# Mutating a minibinder against a RiboL-PSP-HEPN domain-containing protein

The starting design is an 87-residue minibinder that lays its first and third helices against a mostly helical surface of its target, a RiboL-PSP-HEPN domain-containing protein.

Target sequence: MQSALDQFHVSINRVRDLIAVHNSVKAQSTSVLDLSDILRAALVLAVSALDYYIHEVVILGMLEIHQGLRPEPPAFSRFQISLGTAREGLKNPPDFASYLEDEIRQRHSYKSFQQPDSIADAIRLISDKKLWQEVGNIMGRPDKDIKQELKIIIDRRNKIAHEADIDPTLSLGNRWGIDEILVGDAVDFIEEVVDSIHSIL

Starting design: MIPEDAYLLLKVLNALEKLANGLLATPGLEERFRRRTEANRSRIRALKASIRAGDPNLSQDEAFDRILAAGKETIRLMSEIAEAAAQ

Helix 1 covers the target's Leu33, Ile38 and Val44, while helix 3 follows the target from Arg14 to Ser29. Nothing here is measured: all structures and effects on binding are computed.

Each mutant is built on and compared with the current lead, initially the starting design. Residues belong to the binder unless identified as the target's.

## Methionine in place of Leu9

Leu9, in helix 1, only grazes target Leu45. Does a longer, more flexible side chain matter?

Prediction: The mutant scores about level with the current lead, which stays. Met9 also just grazes that leucine, and new packing between Leu8 and target Ala41 brings no evident benefit.

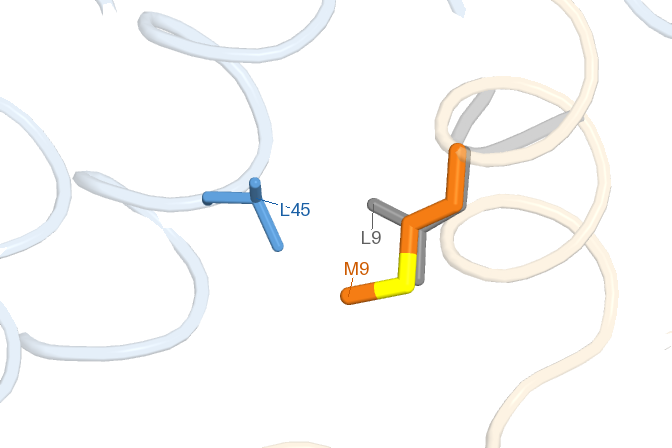
Methionine (orange) in place of Leu9 (gray), beside target Leu45 (blue). In every panel, a dashed line is a polar contact in that particular model; the text goes by what most predictions agree on, which may be fewer bonds.

## Aspartate in place of Leu68

Leu68, in helix 3, rests against target Arg14, Asp17 and Leu18. How does an acid fare here?

Prediction: The predicted effect is strongly negative, and no reliable binding pose emerges. Aspartate probably sacrifices hydrophobic contact while bringing like charge near target Asp17.

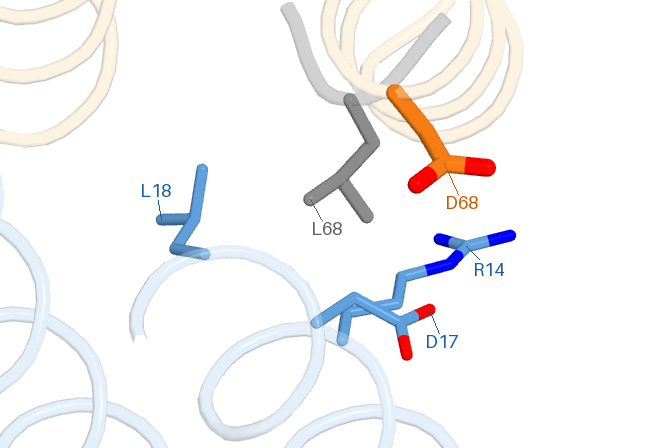
Aspartate in place of Leu68, with target Arg14, Asp17 and Leu18.

## Tyrosine in place of Ile67, histidine in place of Ser79

In helix 3, Ile67 brushes target Leu18, and Ser79 makes a backbone hydrogen bond to target Gln28. What do two rings do?

Prediction: This mutant scores far below the current lead. Its placement is uncertain; either ring might crowd the interface.

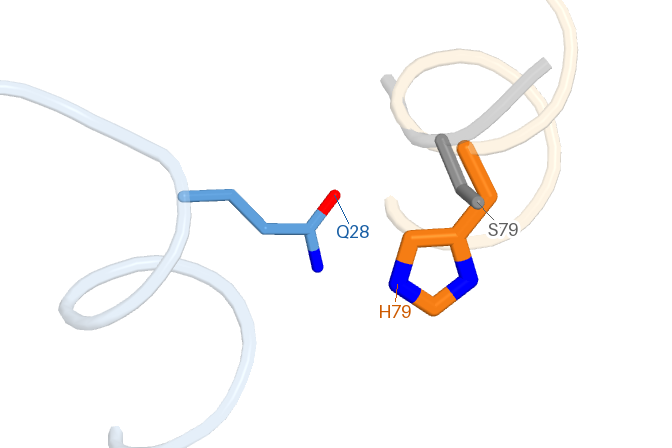
Histidine in place of Ser79, with target Gln28.

## Tyrosine in place of Ile75, serine in place of Met78

Along helix 3, Ile75 meets target Val21 and Ser24, while Met78 covers target Val25, Gln28 and Ser29. What if one grows and the other shrinks?

Prediction: The mutant is predicted to bind more weakly. Tyr75 lies against target Ser24 and Gln28, and Ser78 hydrogen-bonds to that glutamine. Losing contact with both valines may explain the cost.

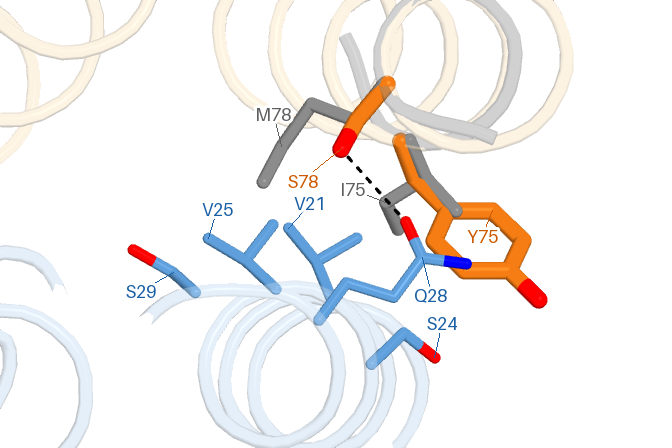
Tyrosine in place of Ile75 and serine in place of Met78, with target Val21, Val25 and Gln28.

## Arginine in place of Phe64

Phe64, in helix 3, sits among target Arg14, Val15, Leu18 and Leu45. Does a positive charge suit these neighbours?

Prediction: Arginine is predicted to impair binding severely, leaving no dependable pose. Its charge is probably unwelcome among hydrophobic residues and beside another arginine.

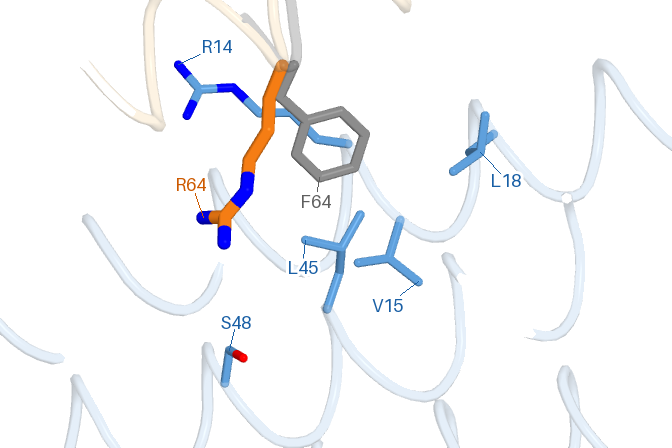
Arginine in place of Phe64, with target Arg14, Val15, Leu18 and Leu45.

## Histidine in place of Asp5, isoleucine in place of Thr26

Asp5, in helix 1, skims target Val44, Ser48 and Arg157; the binder's loop residue Thr26 has no steady target contact. What comes of changing both?

Prediction: The predicted effect is neutral, and neither mutation is kept. His5 touches target Leu45 and hydrogen-bonds to target Ser48, so added contacts need not mean a better design.

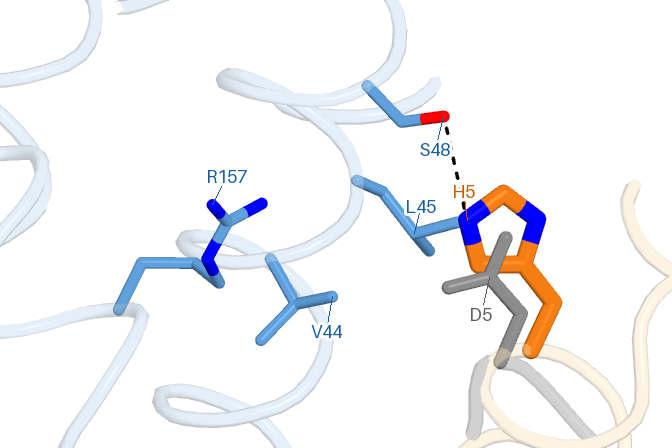
Histidine in place of Asp5, with target Val44, Leu45, Ser48 and Arg157.

## Phenylalanine in place of Met78, valine in place of Ser79

Met78 spans target Val25, Gln28 and Ser29, and Ser79 hydrogen-bonds to the same glutamine. How do stiffer, hydrophobic replacements compare?

Prediction: The pair scores below the current lead. Phe78 misses target Val25, Val79 trades the hydrogen bond for packing, and Lys72 loses its salt bridge to target Asp17. Helix 3 may sit less snugly.

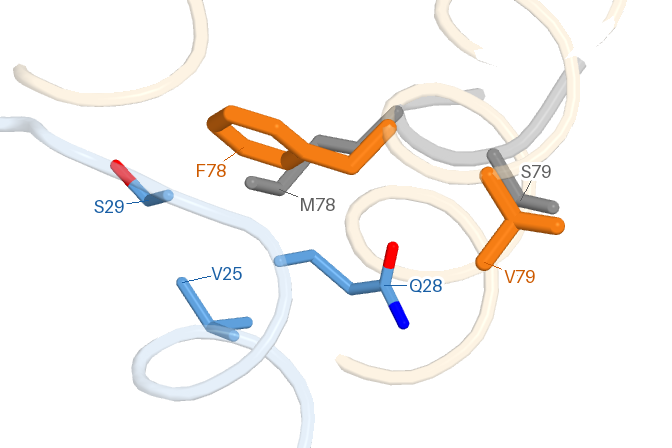
Phenylalanine in place of Met78 and valine in place of Ser79, with target Val25, Gln28 and Ser29.

## Isoleucine in place of Gln60, asparagine in place of Ile67

In helix 3, Gln60 lightly touches target Leu45, as Ile67 does target Leu18. What if their polarities are reversed?

Prediction: The predicted effect is negative. Neither new residue contacts the target steadily. Both are modest helix formers, so the cost may lie within the binder.

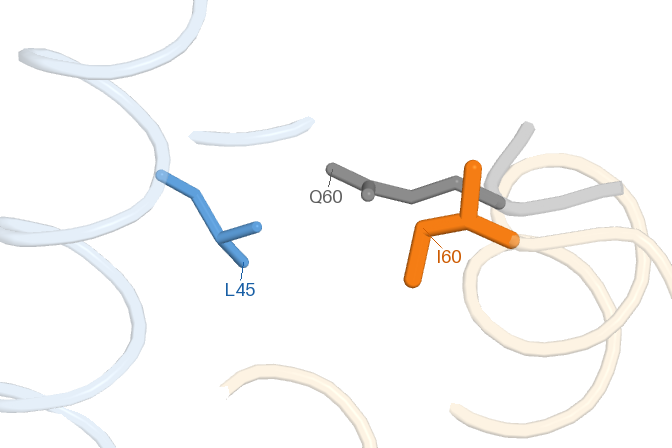
Isoleucine in place of Gln60, with target Leu45.

## Leucine in place of Val12, tryptophan in place of Lys18

On helix 1, Val12 meets target Ile38, and Lys18 leans on target Leu33. What does extra bulk bring?

Prediction: The mutant is predicted to bind much more weakly and cannot be positioned with confidence. Overcrowding is plausible at either site.

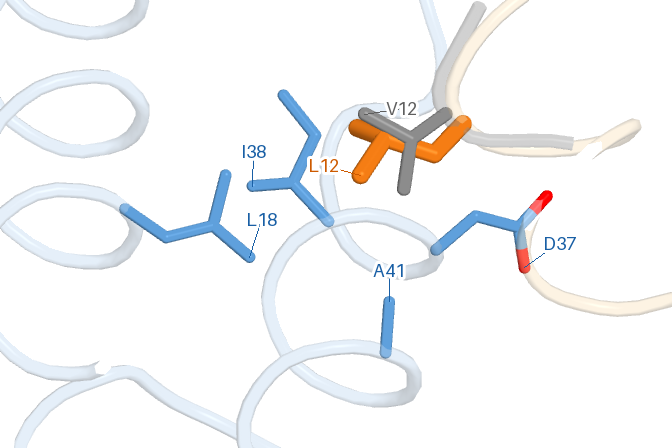
Leucine in place of Val12, with target Leu18, Asp37, Ile38 and Ala41.

## Glutamine in place of Asp65, histidine in place of Ser79

Asp65, in helix 3, forms a salt bridge with target Arg14, while Ser79 hydrogen-bonds to target Gln28. How do other polar residues perform?

Prediction: Together they score far below the current lead, with no trustworthy pose. Neutral glutamine cannot form the salt bridge, though histidine may also contribute.

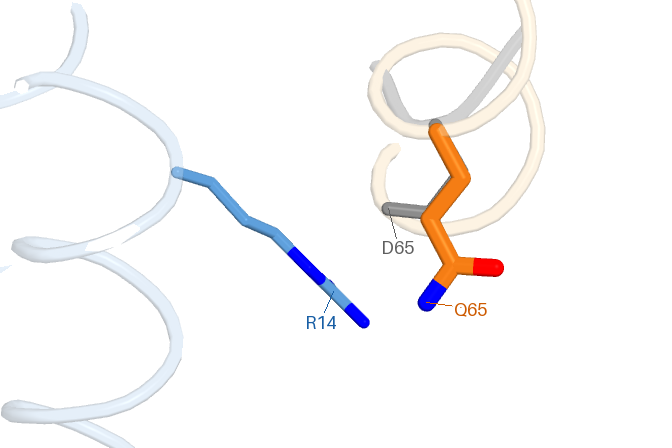
Glutamine in place of Asp65, with target Arg14.

## Methionine in place of Val12, glutamate in place of Phe64

Val12 touches target Ile38; Phe64 adjoins target Arg14, Val15, Leu18 and Leu45. What follows from lengthening one and making the other acidic?

Prediction: The predicted effect is heavily negative. Met12 additionally reaches target Leu18 and Ala41, and Glu64 pairs with target Arg14 while still touching target Leu45. The cost of partly burying a charge may outweigh these gains; Lys18 also loses target Leu33.

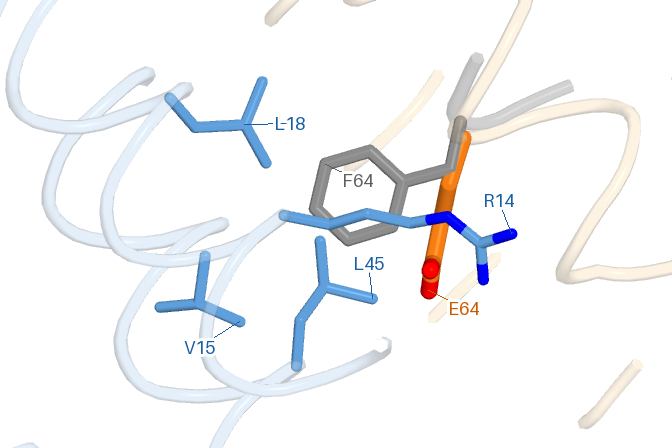
Glutamate in place of Phe64, with target Arg14, Val15, Leu18 and Leu45.

## Serine in place of Asp65, leucine in place of Ser79

Asp65 pairs with target Arg14, and Ser79 bonds to target Gln28. How does a small polar residue combine with a larger hydrophobic one?

Prediction: The combination is predicted to impair binding greatly, and its pose is unresolved. Removing the acid may matter, but position 79 again changes alongside it.

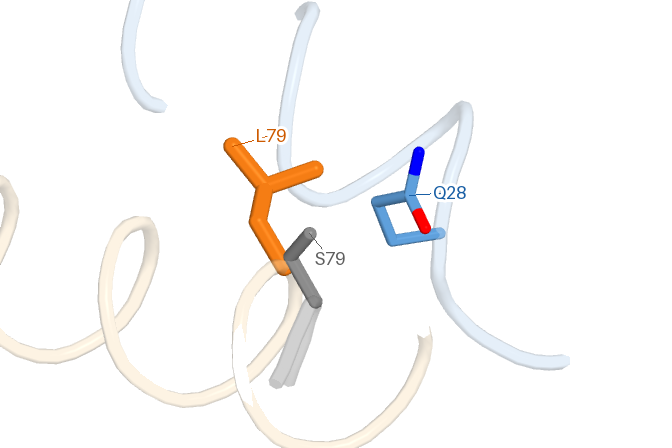
Leucine in place of Ser79, with target Gln28.

## Glutamine in place of Lys18, tyrosine in place of Leu68

Lys18 contacts target Leu33, and Leu68 contacts target Arg14, Asp17 and Leu18. What happens with one charge fewer and one ring more?

Prediction: The mutant scores far below the current lead and finds no convincing pose. Tyrosine may be too large, although its effect cannot be separated from glutamine's.

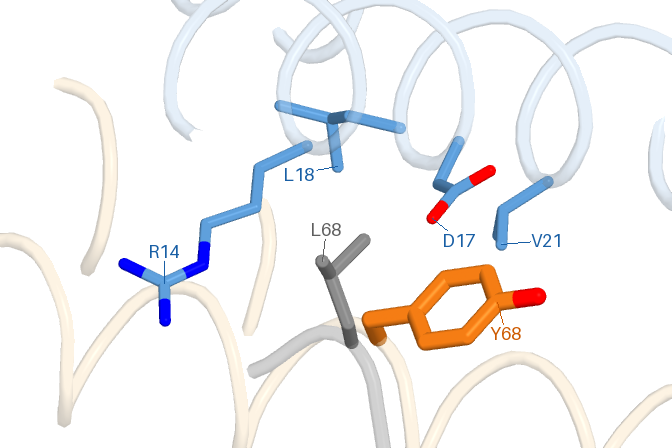
Tyrosine in place of Leu68, with target Arg14, Asp17, Leu18 and Val21.

## Tryptophan in place of Leu68

Leu68 lies across target Arg14, Asp17 and Leu18. How does a broad, largely nonpolar ring do on its own?

Prediction: This mutant is predicted to bind far more weakly, and its contacts cannot be assigned reliably. With aspartate and tyrosine also in low-ranking mutants, the site appears to favor a medium-sized aliphatic residue.

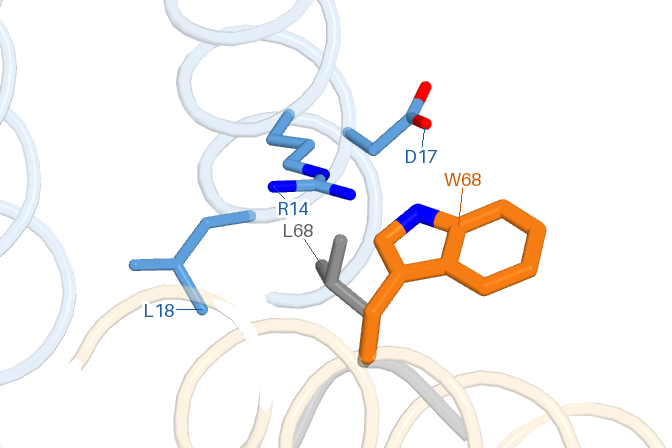
Tryptophan in place of Leu68, with target Arg14, Asp17 and Leu18.

## Leucine in place of Phe64

The Phe64 ring touches target Arg14, Val15, Leu18 and Leu45. What does a smaller hydrophobic side chain change?

Prediction: Leucine is predicted to improve binding greatly, and this mutant becomes the current lead. Leu64 retains only target Arg14 and Leu45, so contacts alone do not explain the gain. It may let the helices settle together without the charge of arginine or glutamate.

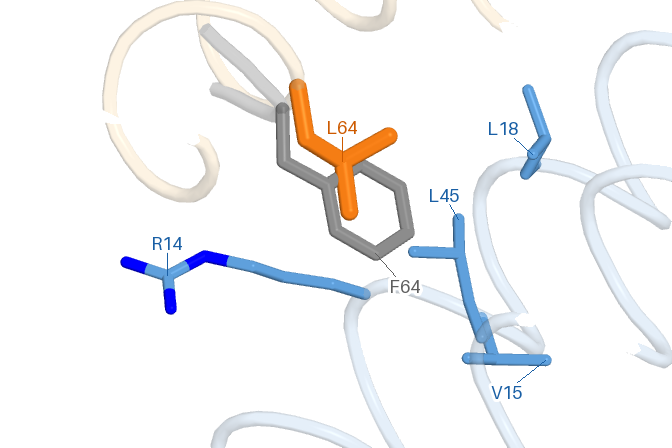
Leucine in place of Phe64, with target Arg14, Val15, Leu18 and Leu45.

## Methionine in place of Leu64, alanine in place of Asp65

Leu64 rests on target Arg14 and Leu45, and Asp65 pairs with that arginine. How do two good helix formers fare?

Prediction: The predicted effect is strongly negative. Met64 adds target Leu18, but Ala65 holds no steady contact. The missing salt bridge is a likely cause, since every mutant lacking Asp65 fares badly, although none isolates it.

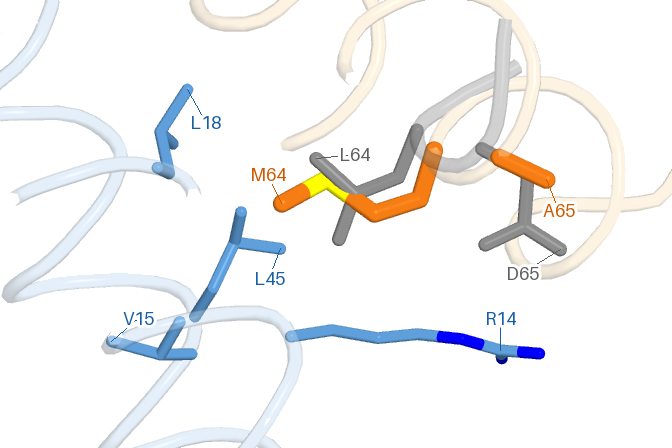
Methionine in place of Leu64 and alanine in place of Asp65, with target Arg14, Leu18 and Leu45.

## Leucine in place of Gln60, valine in place of Ile75

In the current lead, Gln60 grazes target Leu45, and Ile75 meets target Val21, Ser24 and Val25. What if the first turns hydrophobic and the second shortens?

Prediction: The mutant scores above the current lead and replaces it. Leu60 packs against target Leu45, Val75 gives up target Val25, and Lys72 adds packing with target Asp17. Leucine's shape may reach a surface that isoleucine missed, but either mutation could be responsible.

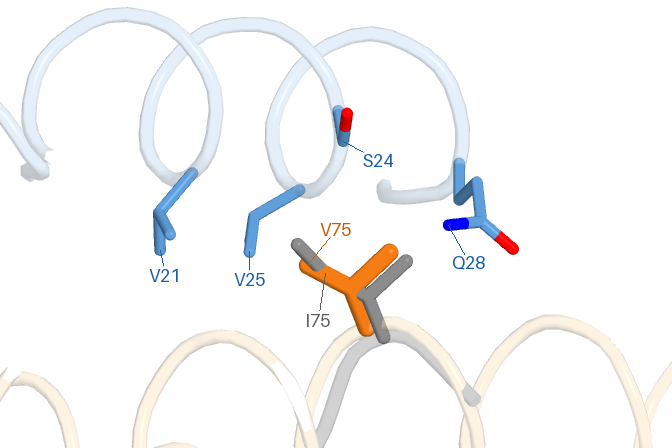
Valine in place of Ile75, with target Val21, Ser24, Val25 and Gln28.

## Histidine in place of Asp5, isoleucine in place of Ala15

On helix 1, Asp5 now lacks steady target contact, and Ala15 just brushes target Leu33. What do larger residues do?

Prediction: The mutant is predicted to bind more tightly and becomes the current lead. His5 hydrogen-bonds to target Ser48, and Ile15 nestles against target Leu35, Asp37 and Ile38. Histidine appeared earlier in a neutral pair, hinting that isoleucine helps by filling space, though neither is tested alone.

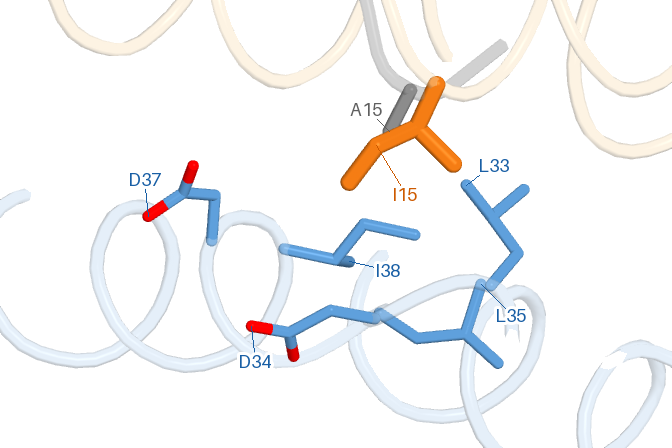
Isoleucine in place of Ala15, with target Leu33, Leu35, Asp37 and Ile38.

## The best design and what this target favors

The best design scores far above the start and has a confidently predicted interface. It carries forward His5, Ile15, Leu60, Leu64 and Val75.

Final sequence: MIPEHAYLLLKVLNILEKLANGLLATPGLEERFRRRTEANRSRIRALKASIRAGDPNLSLDEALDRILAAGKETVRLMSEIAEAAAQ

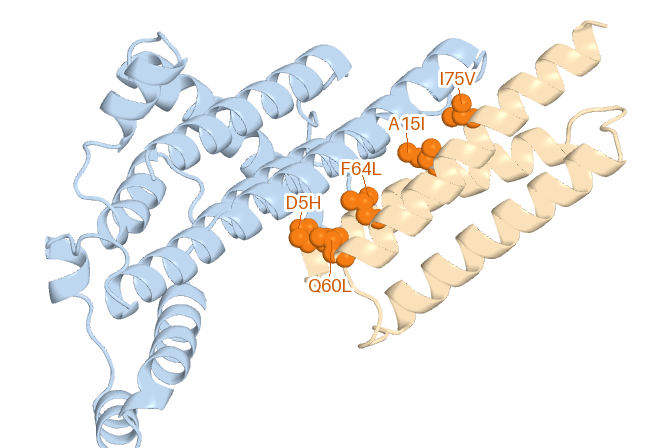
The final complex, with the target pale blue, the binder pale orange and the mutated side chains as orange spheres.

On helix 3, the predictions favor medium-sized aliphatic residues facing target Arg14, Leu18 and Leu45. Leucine at binder positions 64 and 68 has the clearest support, while Leu60 and Val75 are supported as a pair. Paired mutations also suggest keeping an acid at 65 for target Arg14, flexible methionine at 78 for target Val25, and small serine at 79 beside target Gln28.

On helix 1, the favored design sets hydrophobic Leu8 against target Ala41 and Val44, and branched Val12 and Ile15 against target Ile38, with His5 supplying a hydrogen bond.

The predictions argue against charge at 64, an acid at 68 and aromatic rings at either. This surface appears to reward side chains that fit more than side chains that simply touch more of it.